# Shaping a minibinder for a Rhodococcus HutD family protein

A tryptophan sits in a loop of our target, a HutD family protein from Rhodococcus, with a lysine and an asparagine beside it. Nearby strands mix nonpolar and charged side chains. What should a 64-residue helical minibinder offer such a surface?

Target sequence: MPTPIEIVHHEDRTRVPWKNGAGFTEEIAVDDAWRISVADLGADPTLFSAFAGRARVFTVIGDFGVTFEIDGQPTSIAPLEPFPFDGALTPTCVPDGPTKAFNIMVDDASRAATVQRVDLTEQSVTTDPDAVTAVYVHLGRAGDAGPGDCLLVRHESIEIAGTATVLVAVIREIRHRMPEATAEQAPASH

Starting binder: NLLSKEEKAEFKEVITALLKYGRITEEQYQELLKAFSPEQIEEYAKTVSKATQAFIRWNLAGYI

Folding the sequences together gives this model.
């Protein structure tokens, strides 16, 4: 039997206000080791919280880009440009106008995440059975998913096709590699 | 270690969202609302799904 693709429709997402009351986050999906969400950033500068031990990928999905300010150093982030950064950082996010962001956050000891913009009009995406894949539809359609919806595939190999511009987030377990021990090093440093 | 006033208000917002979207029952909401520490949150959350427990943990840090 084919494994179903879960669709998280944008109108069904759980909304949670931020600590400072300046906006809210809509949860797409969450696990012990990772979180996929959409933040409604508005237009006002906002200091991001620190999340030590987590890796983040921030992608603007609204019409206006943002500038991240980190230790006085500005970095411009355009719409649909994935921006990975260490969760321990606390950037000030300065939007160019009212906007939103697609966010991936993972426990960096056990997970790695990538986000890639893909145009489905000429190609499809085959998901990795060793990963969790989220396909956020920015424009167009992929099956029953339209703009703002997200397809979620957990540890299955599925072909995602459509006429859409999408963000493909892939969350993989970090492959653990132990150094080979020798007799001289029988007691490891742990 | 007791939740701060701000942390308790944030926790209440999180579980209110869970109730609104059908992720917990009214009984579970009232039990969770009694928590004043992270340890009590974990204890009182044992009856909700693992996905909902993860939702609570990720959202207690005030995510953007």

All structures and outcomes here come from computation, and none from laboratory measurement. Each mutant is built on the best design so far, the incumbent, and compared with it. Changes always refer to binder residues. The starting binder has no reliable placement on the target, so we begin without contacts to guide us.

## Helix 4 and the loop after helix 1

What happens if R23M removes a charge from the binder's loop while F55P puts proline into helix 4?

Result: The predicted effect is negative. Proline tends to disrupt helices, a plausible cause, but the mutant's position is uncertain and the two changes cannot be separated.

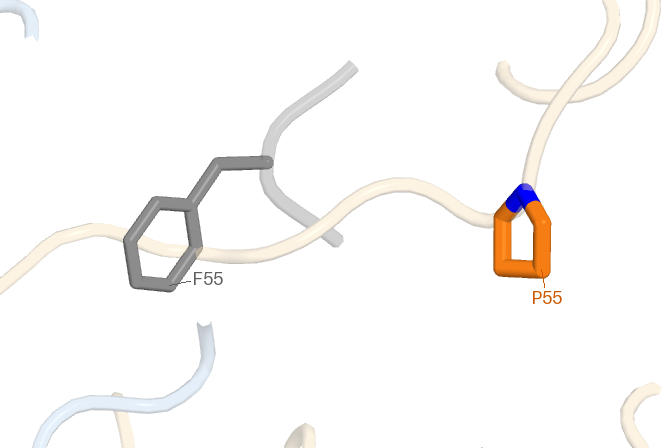
F55P with the old binder laid onto the new pose, old side chain gray and new orange; target residues, blue in close-ups, are too distant to appear. In every panel, a dashed line is a polar contact in that particular model; the text goes by what most predictions agree on, which may be fewer bonds.

Suppose A54K adds a positive charge to helix 4 and F55Y adds a hydroxyl next door?

Result: This mutant is predicted to bind more weakly. There are no trustworthy contacts to tell us why.

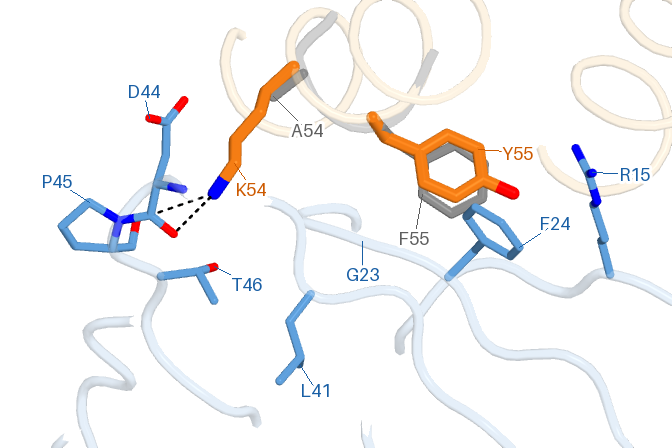
A54K and F55Y near target R15, F24 and L41, with the old binder laid onto the new pose.

What if F55Y comes instead with L60F, a larger hydrophobic residue?

Result: The pair is expected to hurt, and placement remains unclear. Both pairs share Y55, which makes it a suspect without isolating it.

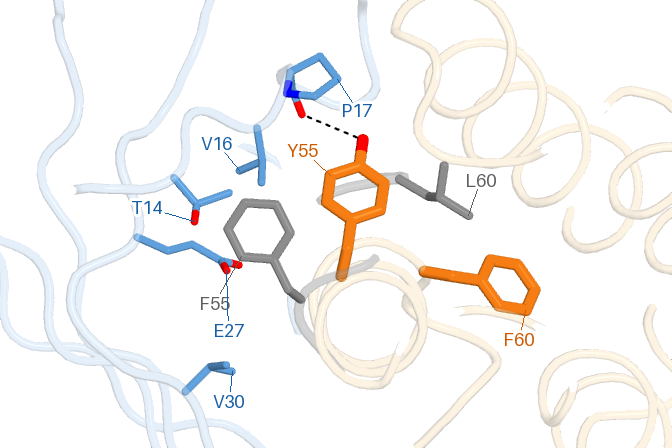
F55Y and L60F with target T14, V16, P17, E27 and V30.

How does F55K fare alone?

Result: It is predicted to impair binding. Trading a ring for a charged chain may cost useful nonpolar surface, though no dependable structure confirms this.

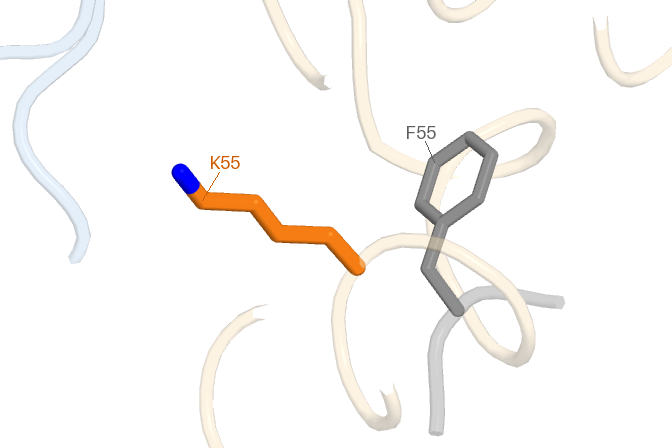
F55K with the old binder laid onto the new pose and no target residue near enough to draw.

## Around position 21 of helix 1

What does Y21M do, replacing an aromatic ring with a flexible nonpolar chain?

Result: Predicted binding weakens. The binder still has no settled position, leaving the cause open.

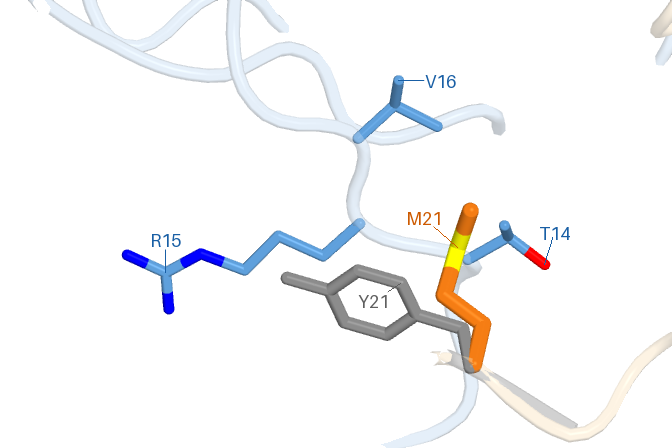
Y21M near target T14, R15 and V16, with the old binder laid onto the new pose.

And a branched chain, Y21L?

Result: This too is expected to hurt. Contacts are uncertain, but together with methionine it suggests that hydrophobicity alone cannot replace this tyrosine.

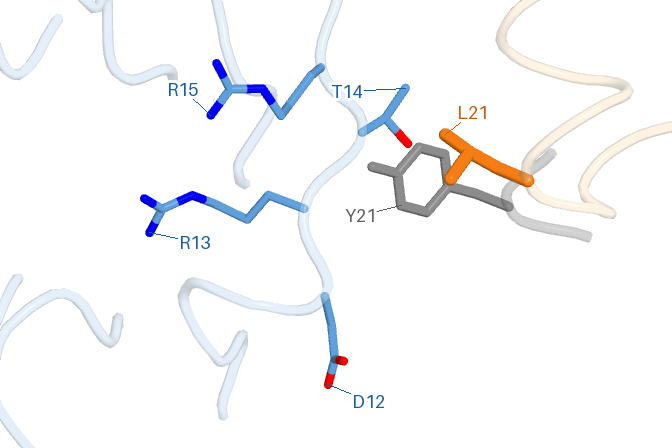
Y21L with target D12, R13, T14 and R15.

What about a charged residue, Y21R?

Result: The predicted effect is about neutral, and the incumbent keeps Y21. Arginine shares tyrosine's flat, hydrogen-bonding end, which may matter, although no reliable contacts support the idea.

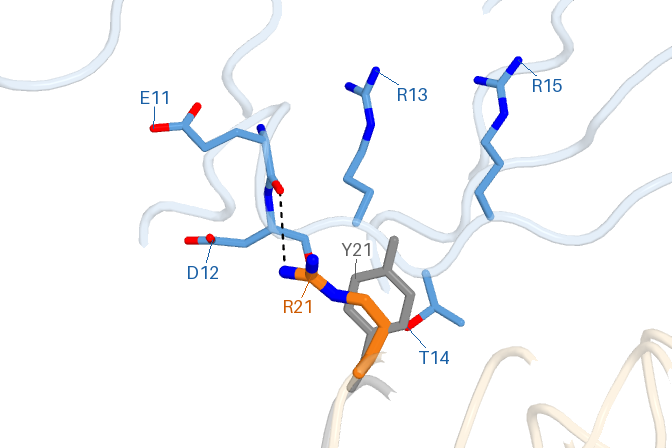
Y21R with target E11 through R15.

What if two aromatics shrink together, through Y21T and, in helix 4, W58Y?

Result: The mutant is predicted to bind more weakly. Its placement is unresolved and either change could be responsible. The starting binder remains the incumbent.

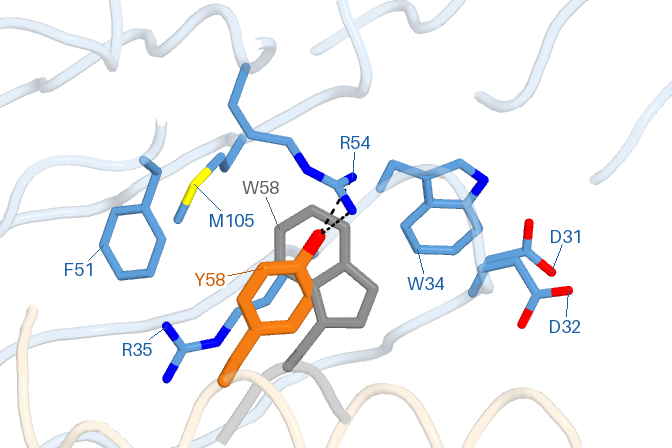
W58Y with target D31, W34, R35, F51, R54 and M105.

## Helix 4 and the tail

What follows from adding two acids, A51E in helix 4 and Y63D in the tail?

Result: The predicted effect is strongly positive, and both changes enter the new incumbent, which has a well-defined position. Binder D63 rests against target W18 and K19 and hydrogen-bonds to the K19 backbone, while its own backbone bonds to target T25 and S49. Binder E51 only grazes target A29 and V30. The contacts point to the aspartate, whose short side chain suits a loop's exposed backbone, but neither change is tested alone.

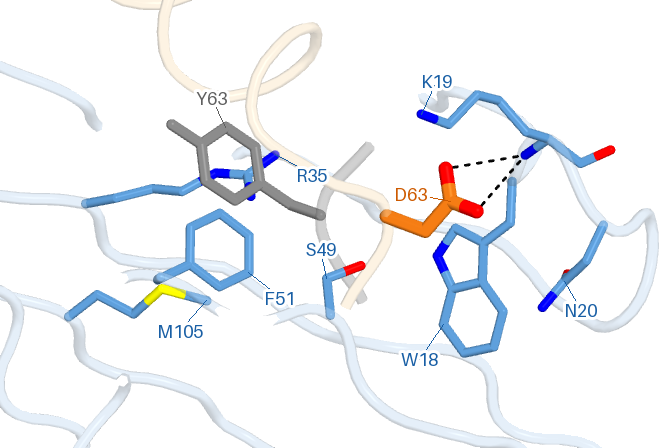
Y63D with target W18, K19, N20 and S49.

How does the interface respond to a large nonpolar ring, N59F?

Result: The change is predicted to weaken binding severely. Binder N59 hydrogen-bonds to target R35, whereas the mutant cannot be placed reliably. Phenylalanine cannot make that bond and may also crowd the site.

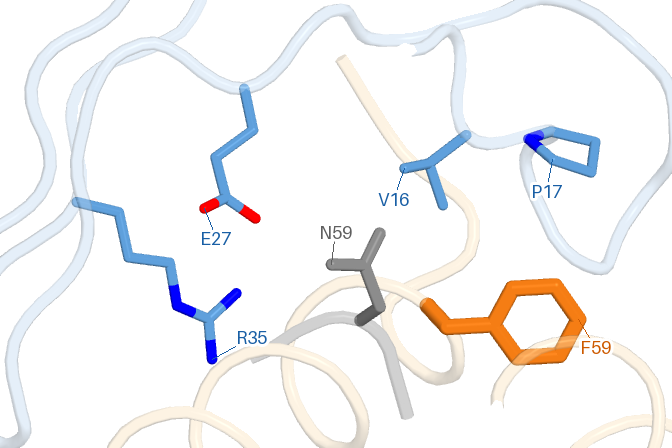
N59F with target V16, P17, E27 and R35.

Suppose E51A restores the original alanine while W58S swaps tryptophan for serine?

Result: Predicted binding is far weaker, and the defined placement disappears. In the incumbent, W58 nestles among target W34, R35, F51, R54 and M105 and bonds to the backbone of target D31. Serine cannot fill that space. This seems a likelier cause than losing binder E51's glancing contact, though the pair leaves it unproven.

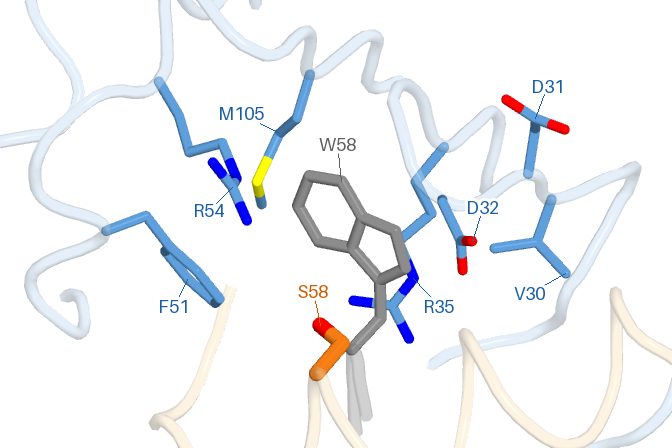
W58S laid onto the earlier design's pose, with target D31, R35, F51, R54 and M105.

What if F55N puts a small polar amide in place of the ring?

Result: This mutant is predicted to bind much more weakly, and its position becomes uncertain. Binder F55 lies across target T14, V16 and E27. Asparagine is probably too short and too polar to cover that patch.

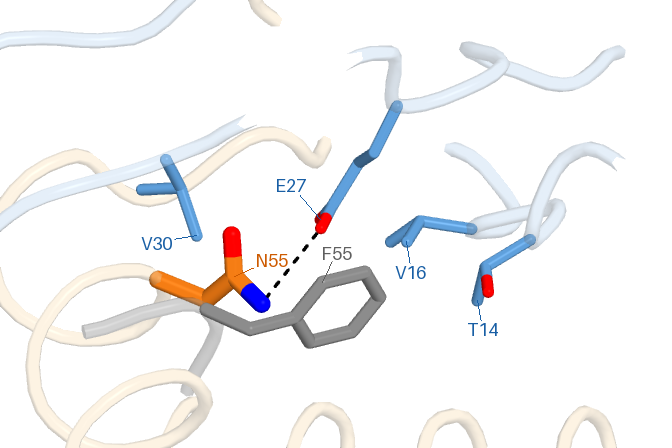
F55N with target T14, V16, E27 and V30.

What does reversing a charge with R57E do?

Result: It is expected to hurt greatly. Binder R57 forms a salt bridge with target D32. Glutamate would put like charges together, which probably explains why the mutant finds no clear position.

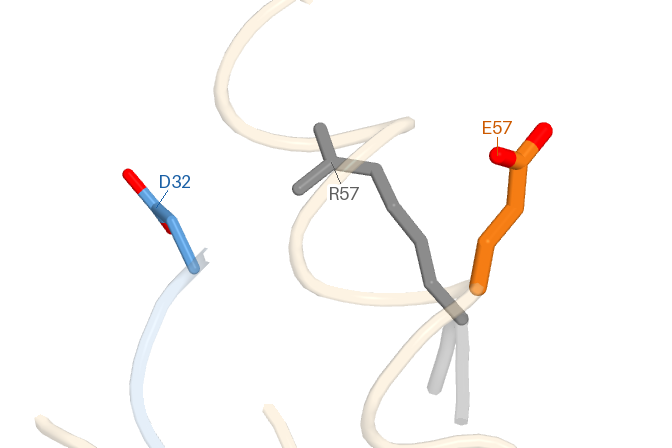
R57E with target D32.

## The target's tryptophan loop

What if E10Y exchanges an acid in helix 1 for an aromatic ring?

Result: The mutant is predicted to bind more tightly and becomes the incumbent. Binder E10 touches only target K19, while Y10 lies against both W18 and K19 and hydrogen-bonds to the backbone of target P17. Elsewhere, binder N59 gains contact with target V16, and binder D63 gains bonds to the side chain and backbone of target N20. The ring and hydroxyl seem to seat the binder more snugly against this loop.

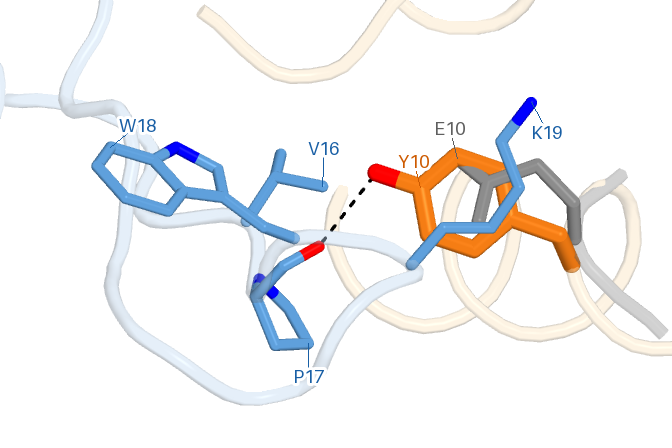
E10Y with target V16, P17, W18 and K19.

How do E51I and D63S fare, each replacing an acid with a neutral residue?

Result: Together they are predicted to impair binding, so both acids stay. Binder S63 still touches target W18 and bonds to T25, S49 and the K19 backbone, but loses the K19 packing and the bonds to W18 and N20. Binder I51 merely brushes target V30, where E51 now packs. Binder A54, N59 and I64 also lose contacts with target V30, V16 and S49, respectively. The loosening is widespread, and either change may contribute.

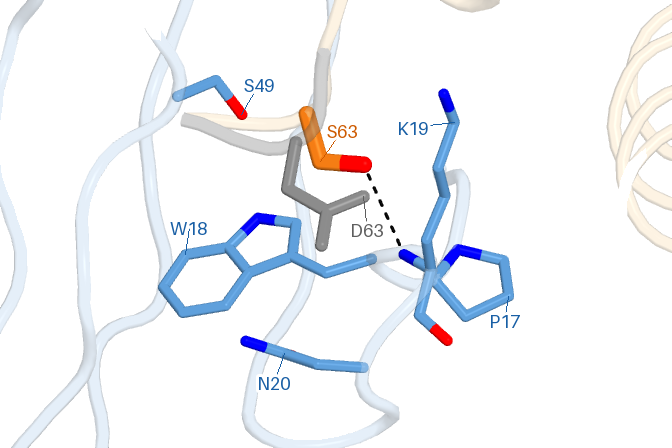
D63S with target P17, W18, K19, N20 and S49.

## Helix 4 against the target's strands

What does F55K do in the present incumbent?

Result: The predicted effect is strongly negative. Binder F55 covers target T14, V16 and E27, while the lysine mutant has no dependable placement. A nearby acid is apparently not enough to make a positive charge welcome here.

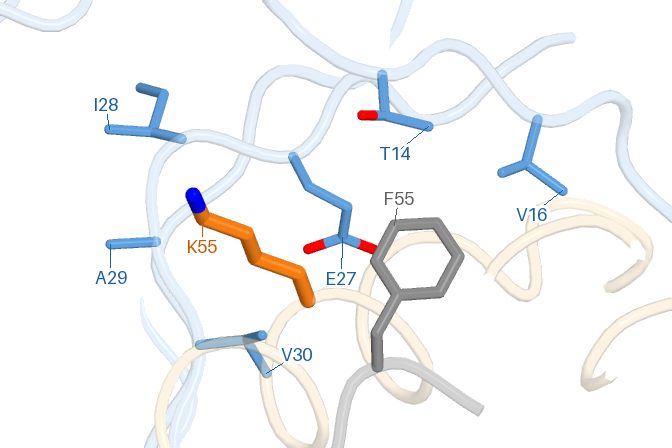
F55K laid onto the earlier design's pose, with target T14, V16, E27 and V30.

And F55M, which offers the same patch a flexible, uncharged chain?

Result: The change is predicted to strengthen binding, and it joins the incumbent. Binder M55 keeps the contact with target E27 and trades target T14 and V16 for V30. Meanwhile, binder A17 comes to rest on target V16, and binder E51 gains a hydrogen bond to the target's V30 backbone. Methionine may preserve nonpolar cover while letting both helices settle better than a rigid ring allows.

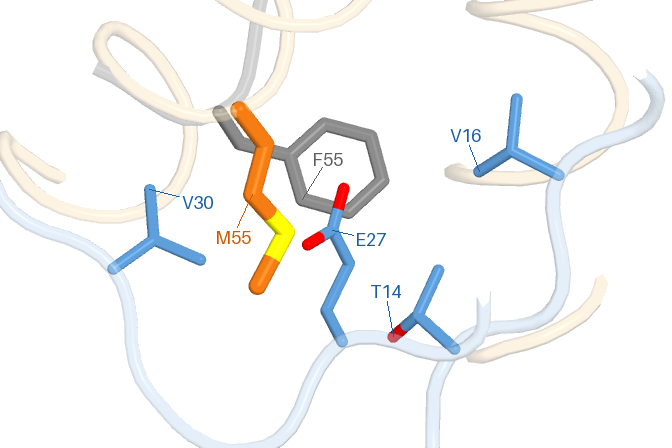
F55M with target T14, V16, E27 and V30.

## The whole interface

The best design carries E10Y, A51E, F55M and Y63D. It has a well-defined modelled interface and is predicted to bind far more tightly than the starting binder.

Final binder: NLLSKEEKAYFKEVITALLKYGRITEEQYQELLKAFSPEQIEEYAKTVSKETQAMIRWNLAGDI

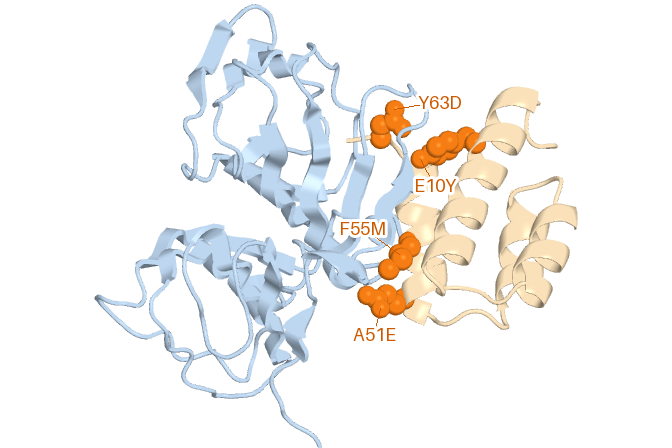
The final complex, with the target pale blue, the binder pale orange and the side chains that differ from the start as orange spheres.

So what does this target want? Around its W18 loop, the predictions favor a hydrogen-bonding aromatic at binder position 10 and a short acid at 63, although that aspartate is only ever tested alongside a change at 51.

Along binder helix 4, they favor a flexible nonpolar chain at 55, a positive charge at 57 facing target D32, tryptophan at 58 to fill the pocket beside target W34 and F51, and a small hydrogen-bonding residue at 59 for target E27 and R35. Glutamate at binder 51 fits against target V30, though its own contribution is uncertain. Binder Y21 lies along target R13 through R15, and in the starting binder only arginine, of the replacements tried, matches it.

The predictions argue against lysine or asparagine at binder position 55, an acid at 57, a bulky ring at 59, purely aliphatic replacements at 21 and, less certainly, a smaller side chain at 58.